# Designing a minibinder against a Porphyromonas protein

The target is a conserved domain protein from Porphyromonas, possibly a single domain of it.

Target sequence: MEKVHYAAIDVGSNAVRLLIKCVNSEGMEEPLSKVLIMRVPIRLGEDSFTKGYIGEEKTDNMVRLMRAYYEMMQIYRVKDYRACATSAMRDASNAEAVIAQIREKTGIHIDIIDGDEEARLVSDNHIEQIISDGGNYIYLDVGGGSTELTIPAAEIFLEVADITGAKTIIAPIVGLADGIIEDLYIRHQSQPS

The site centers on the target's strands Tyr137–Val142 and Thr168–Ile170, with neighboring helices and loops. The binder has 63 residues, and every substitution below is made in it.

Starting design: ENRAFMRLPPSINSEEQLKEALLKAARKLVGDEYEISIEMHVLEKGKRKLFLGKQEITKRKRQ

Here is the predicted structure of the unmutated complex.
Amino acid sequence: MEKVHYAAIDVGSNAVRLLIKCVNSEGMEEPLSKVLIMRVPIRLGEDSFTKGYIGEEKTDNMVRLMRAYYEMMQIYRVKDYRACATSAMRDASNAEAVIAQIREKTGIHIDIIDGDEEARLVSDNHIEQIISDGGNYIYLDVGGGSTELTIPAAEIFLEVADITGAKTIIAPIVGLADGIIEDLYIRHQSQPS
Amino acid sequence: ENRAFMRLPPSINSEEQLKEALLKAARKLVGDEYEISIEMHVLEKGKRKLFLGKQEITKRKRQ
Repeated sequence: MEKVHYAAIDVGSNAVRLLIKCVNSEGMEEPLSKVLIMRVPIRLGEDSFTKGYIGEEKTDNMVRLMRAYYEMMQIYRVKDYRACATSAMRDASNAEAVIAQIREKTGIHIDIIDGDEEARLVSDNHIEQIISDGGNYIYLDVGGGSTELTIPAAEIFLEVADITGAKTIIAPIVGLADGIIEDLYIRHQSQPS
Repeated sequence: ENRAFMRLPPSINSEEQLKEALLKAARKLVGDEYEISIEMHVLEKGKRKLFLGKQEITKRKRQ
């Protein structure tokens, strides 16, 4: 029996990630297993948060990268995918033109998602199990690390914990791309084959 | 890799408190040549609040 694969593309501020998972056989503890993880540091935030738009160099590299990700998805015969762009693309004045060019040249459609959709994708039942103790939590995502910034995200997390009095820091094992794939998996379970 | 959950003490319960803490922490660790932007959303599930903070730190450029 041929395994079913789903893919997520996370178009972030500091990197563009591809995650491919396959559906596990019956009896496995987890329904999905990671098959491929790719991370390419196209730093859209360097353009978007300083100039307000994404420059031609990064646009060209996005087209090249989306071609590469498309081919990887074809190799794994990915059944369905979703590409989501967050704050850097969302804030860029030319975001829709860049997305249109990528779609034209590669066939990949990138959805710009708002903070509520991002939150939904990240905060599935898995994350709720982690935070089930009745307390308040912050999920903090630190981006914008240019090649010139050498401060590890962990130092920012520790300083925030010091300022707020937080005593517990939990490294998540899931991110946006994982949430996208879980969402796709659930949607396809409800559809007739 | 650049993500974490933190359990907040009861005294920290608002977006404003968290935005201030995030800005203060980042500014302390990076210099004035960096722009710091913060986006935050709140999900309420019963009495619990989950704050979803996204912080971007970029070097200022005029070109």

All structures and outcomes here are computed predictions, not laboratory measurements. Each trial modifies the working design, the best one so far.

## Trial 1

Q: Binder Leu8 lies against target Asn136–Ile138, Glu56 hydrogen-bonds to target Ser13 and Ser87, and Lys61 grazes target Thr50. With p.Leu8Trp, p.Glu56Asn and p.Lys61Arg, is affinity predicted to rise or fall?

A: It falls sharply, and the variant is dropped. No reliable binding arrangement emerges. Tryptophan may crowd the loop at position 8, but no substitution is isolated.

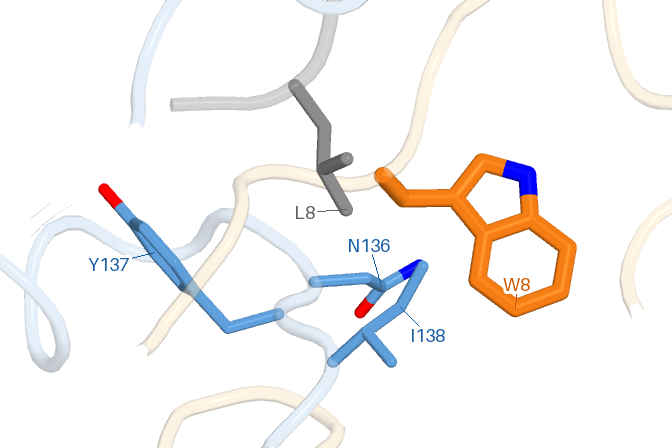
The p.Leu8Trp substitution beside target Asn136, Tyr137 and Ile138, with the old side chain gray, the new one orange and target residues blue. Each close-up shows one of several predicted models, with close polar atoms joined by dashes; a bond that most other predictions lack is treated as absent in the text.

## Trial 2

Q: Binder Met6 touches target Ile138, Phe157, Val160 and Ala161. How does p.Met6Ile stack up against the working design on predicted binding?

A: Roughly level, so methionine stays. Isoleucine trades target Phe157 and Ala161 for Ile169, apparently an even hydrophobic exchange.

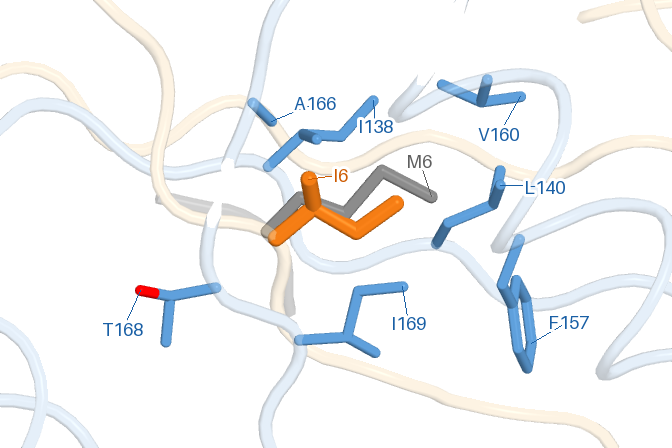
The p.Met6Ile substitution near target Ile138, Val160 and Ile169.

## Trial 3

Q: Binder Ala4 touches target Phe157, Phe5 meets target Ile127 and Tyr139, and Ala25 faces target Glu159 and Val160. Might p.Ala4Glu, p.Phe5Met and p.Ala25Val be expected to worsen binding?

A: No; binding should be similar, and nothing is kept. Glu4 reaches target Ile169 and Val25 reaches Ile156, while Met5 exchanges Ile127 for Ile130. Preserved backbone pairing at positions 4 and 5 may explain the tolerance.

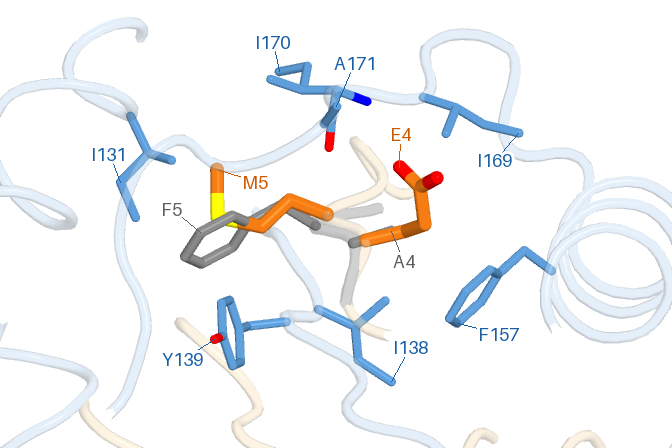
The p.Phe5Met and p.Ala4Glu substitutions near target Tyr139, Phe157 and Ile169.

## Trial 4

Q: Binder Leu8 pairs with target Asn136 through the backbone, Tyr34 touches target Leu149, and His41 touches target Gly115. What consequence do p.Leu8Phe, p.Tyr34Gln and p.His41Phe have for modelled binding?

A: It becomes much weaker, so the working design stands. The binder shifts, and Phe8 leaves target Asn136 for Val160 and Thr164. Gln34 and Phe41 gain hydrogen bonds, which apparently cannot compensate.

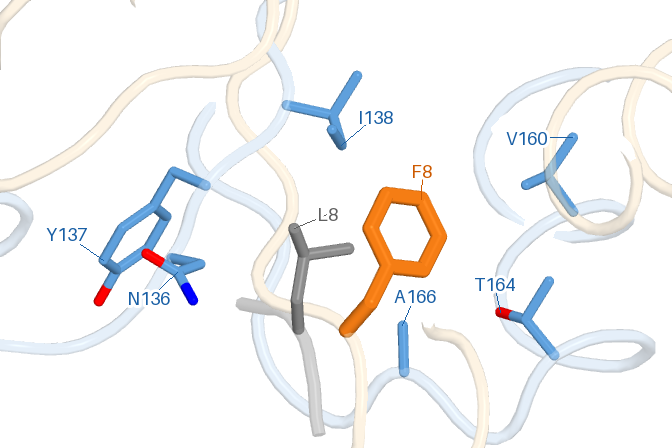
The p.Leu8Phe substitution near target Asn136, Ile138 and Thr164.

## Trial 5

Q: Binder Ala4 touches target Phe157, Gln55 pairs with the target backbone at Asp141 and Gly143, and Glu56 contacts target Ser13, Ser87 and Phe49. Would p.Ala4Val, p.Gln55Leu and p.Glu56Phe hurt the predicted grip?

A: No, they improve it, and all three enter the working design. Val4 adds target Ile169, Leu55 keeps the pairing, and Phe56 rests on target Phe49 and Ser87 without glutamate's hydrogen bonds. Burying more nonpolar surface may help, though credit cannot be divided.

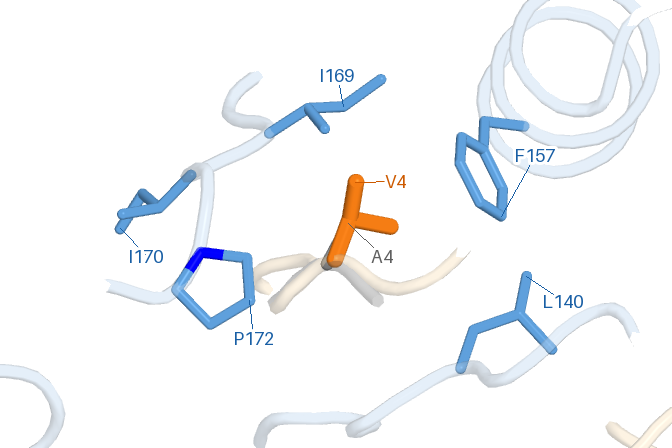
The p.Ala4Val substitution near target Leu140, Phe157 and Ile169.

## Trial 6

Q: Binder Phe5 touches target Ile127 and Tyr139, Leu22 meets target Leu140 and Val160, and Met40 meets target Ile138. With p.Phe5Leu, p.Leu22Ser and p.Met40Leu, is binding predicted to be more or less avid?

A: About equally avid, and none is adopted. Leu5 picks up side-chain contact with target Tyr137 and Ile170, perhaps offsetting the withdrawal of Ser22 and Leu40 from their partners.

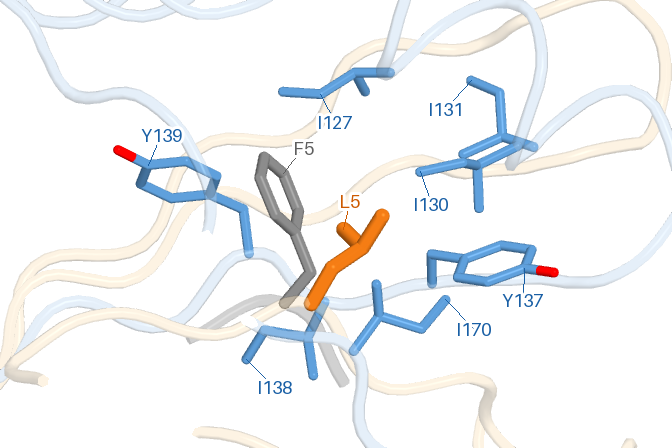
The p.Phe5Leu substitution near target Ile130, Tyr137 and Tyr139.

## Trial 7

Q: Binder Lys54 hydrogen-bonds to target Ser87 and forms a salt bridge with Glu118, near Arg90. Does p.Lys54Arg gain or lose predicted affinity?

A: It loses affinity, so lysine stays. Arginine adds a salt bridge to target Asp141 but gives up Ser87. Its broader tip may fit this polar spot less well.

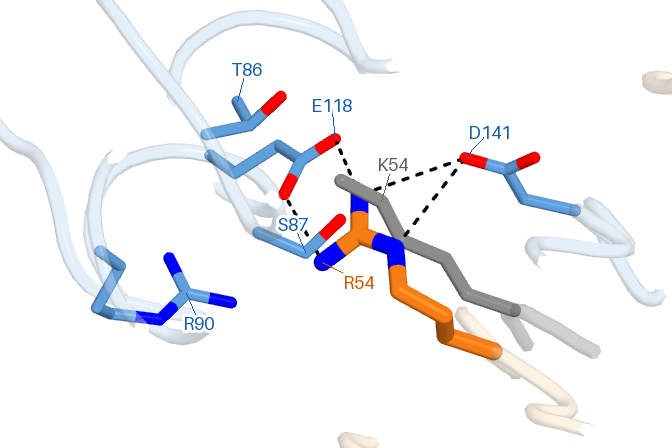
The p.Lys54Arg substitution near target Ser87, Arg90, Glu118 and Asp141.

## Trial 8

Q: Binder Arg3 and Glu39 form salt bridges with target Asp141 and Arg90, respectively, and Leu52 touches target Glu118, Ala119 and Tyr139. How do p.Arg3Gln, p.Glu39Tyr and p.Leu52Ile compare with the working design on predicted binding?

A: Roughly level, and they are set aside. Hydrogen bonds replace both bridges, and Ile52 retains target Ala119 and Tyr139. Shedding nearby charge repulsions may balance the lost attraction.

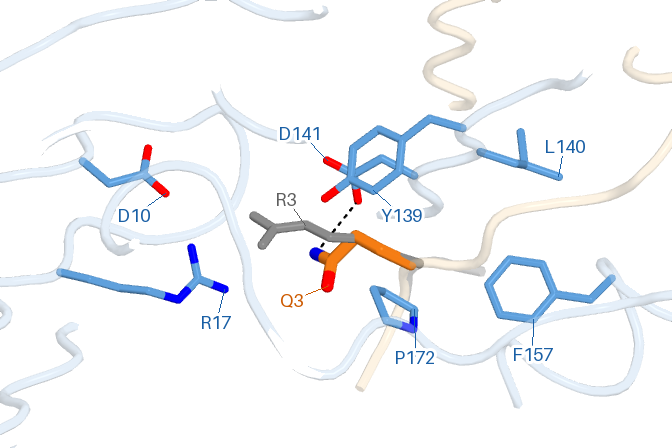
The p.Arg3Gln substitution near target Arg17, Tyr139 and Asp141.

## Trial 9

Q: Binder Glu1 brushes target Ala153 and Phe157, Leu8 lies along target Asn136–Ile138, and Phe56 touches target Phe49. Might p.Glu1Asn, p.Leu8Arg and p.Phe56Leu be expected to impair binding?

A: Yes, far poorer binding is expected, and they are discarded. Leu56 loses target Phe49, while Asn1 and Arg8 keep their partners. A charge beside target Ile138 may be costly, but the contacts hardly explain so large a drop.

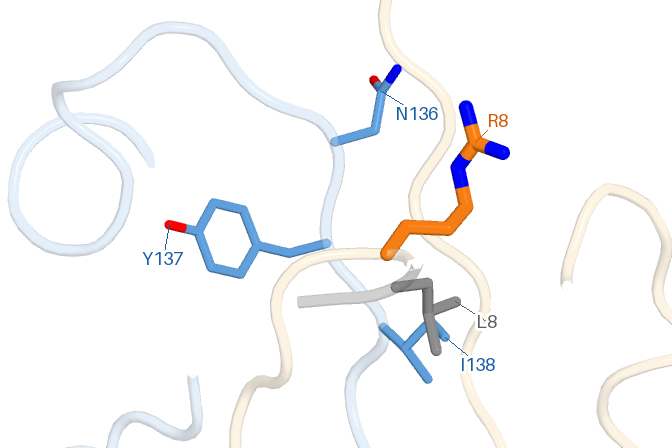
The p.Leu8Arg substitution beside target Asn136, Tyr137 and Ile138.

## Trial 10

Q: Binder Leu50 touches target Ser123 and Tyr137. What does p.Leu50Phe do to computed binding?

A: Binding becomes stronger, and Phe50 joins the working design. The ring contacts target Ala119, Ser123, Ile127 and Tyr139, probably filling the space between helix and strand more fully.

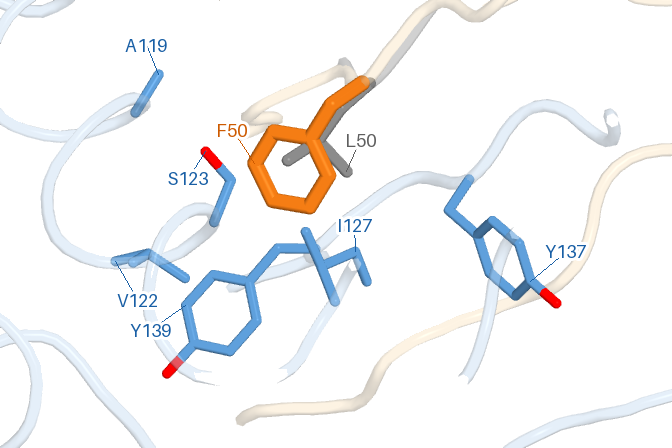
The p.Leu50Phe substitution near target Ala119, Ser123, Ile127 and Tyr139.

## Trial 11

Q: Binder Arg7 and Glu39 form salt bridges with target Asp133 and Arg90, respectively, and Leu43 touches target Arg120. Would p.Arg7Glu, p.Glu39Val and p.Leu43Ile hurt the modelled grip?

A: Yes, they weaken it and are not kept. Glu7 turns to target Ser132, Val39 has no stable partner, and Ile43 moves to target Ala119. Losing both bridges, with an acid now near Asp133, is a plausible cause.

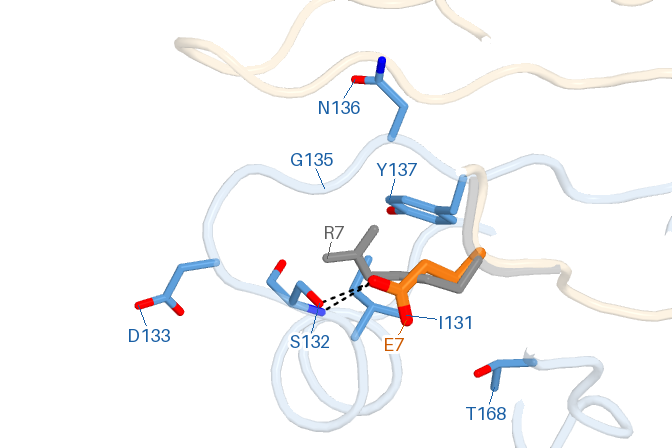
The p.Arg7Glu substitution near target Ile131, Ser132 and Asp133.

## Trial 12

Q: Binder Pro9 rests on target Thr164–Ala166, Ala25 on target Glu159 and Val160, and Leu43 on target Arg120. With p.Pro9His, p.Ala25Asn and p.Leu43Glu, is binding predicted to be more or less avid?

A: Far less avid, leaving the working design unchanged. His9 loses target Ala166, Asn25 loses Val160, and Glu43 adds Ala119. Binder Ala21, Lys24 and Lys28 also lose contacts, suggesting that the binder's helix sits less snugly.

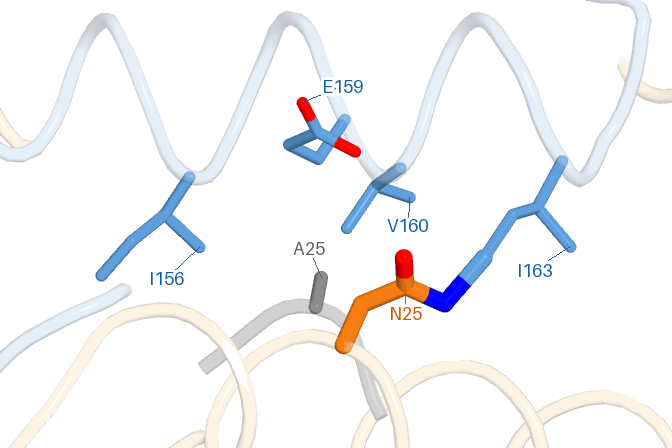
The p.Ala25Asn substitution near target Glu159, Val160 and Ile163.

## Trial 13

Q: Binder Met6 occupies the patch around target Ile138 and Phe157, Leu52 touches target Glu118, Ala119 and Tyr139, and Arg62 makes no lasting contact. Do p.Met6Ile, p.Leu52His and p.Arg62Lys raise or lower predicted affinity?

A: They lower it and are dropped. Ile6 touches less of the patch, His52 keeps its neighbors, and Lys62 remains free. Since Ile6 alone is neutral in trial 2, suspicion falls on the more polar His52, although the binder has since changed.

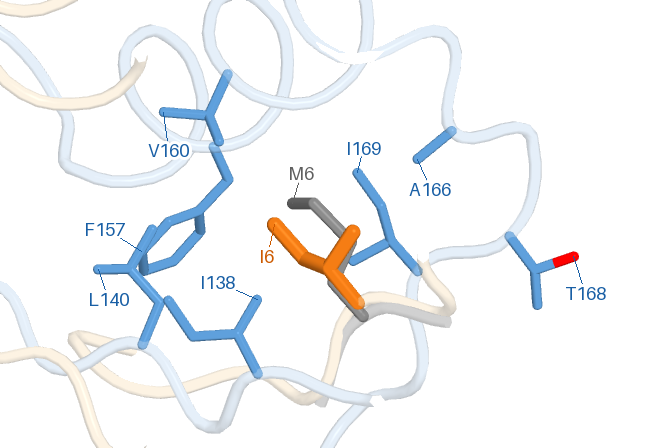
The p.Met6Ile substitution near target Ile138, Phe157 and Ile169.

## Trial 14

Q: Binder Met6 touches target Ile138 and Phe157, Lys45 forms a salt bridge with target Glu128, and Leu55 meets target Val142 and Ile156. Where do p.Met6Phe, p.Lys45His and p.Leu55Tyr place the variant on predicted binding?

A: Behind the working design, which stands. Phe6 keeps its partners and Tyr55 adds target Leu140, but His45 loses the bridge. That loss or crowding by the rings could be responsible.

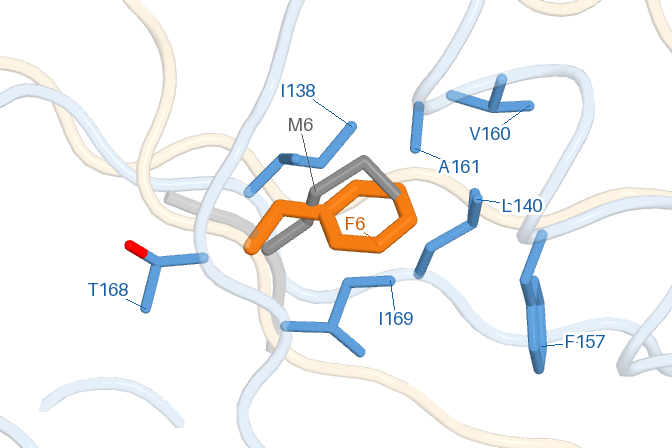
The p.Met6Phe substitution near target Ile138, Phe157 and Val160.

## Trial 15

Q: Binder Arg3 forms salt bridges with target Asp10 and Asp141 near Arg17, Phe5 touches target Ile127 and Tyr139, and Arg7 bridges to target Asp133. Might p.Arg3Asn, p.Phe5Leu and p.Arg7Lys be expected to weaken binding?

A: No; it should improve, and all three are kept. Asn3 gives up the bridges, hydrogen-bonds to target Tyr139 and escapes repulsion from Arg17. Leu5 adds target Ile130 and Tyr137, and Lys7 retains Asp133. Better fit along this strand may explain the shared gain.

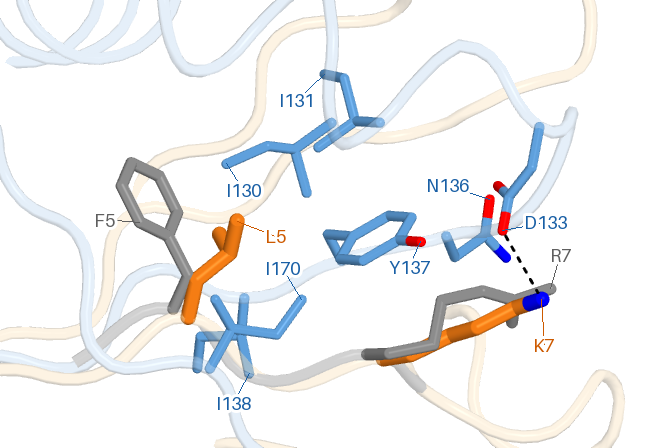
The p.Phe5Leu and p.Arg7Lys substitutions near target Ile130, Asp133 and Tyr137.

## What the target favors

The best design combines the substitutions from trials 5, 10 and 15. It has a confidently modelled interface and is predicted to bind far better than the starting design.

Final design: ENNVLMKLPPSINSEEQLKEALLKAARKLVGDEYEISIEMHVLEKGKRKFFLGKLFITKRKRQ

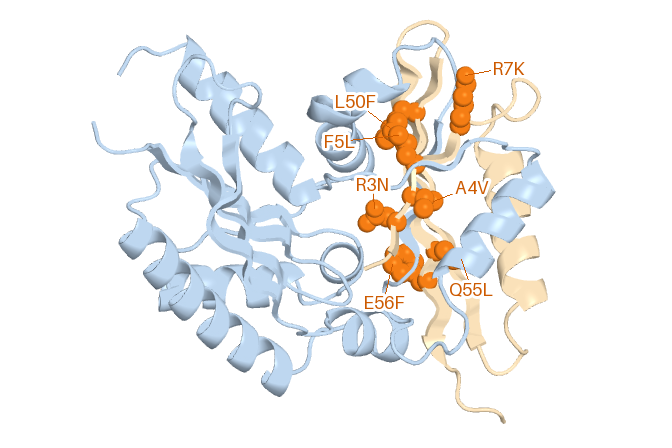
The final complex, with the target pale blue, the binder pale orange and side chains that differ from the start as orange spheres.

The predictions favor a binder whose residues 2–8 and 49–57 pair through the backbone with the target's strands and adjoining loops. Nonpolar side chains build on that frame: Val4 and Met6 around target Ile169, Leu5 and Leu52 on target Tyr139, Leu55 by target Ile156, and Phe56 on target Phe49. The clearest single gain is binder Phe50, between target Ala119 and Tyr139.

Among the binder's polar positions, the predictions favor lysine over arginine at 54 and a positive charge at 7, facing target Asp133. A neutral amide suffices at 3, and Glu39 and Lys45 face complementary target charges.

Changes to avoid, though seen only in combinations, include bulky or charged replacements for binder Leu8, an acid at 7, and polar residues at 9, 25 and 52.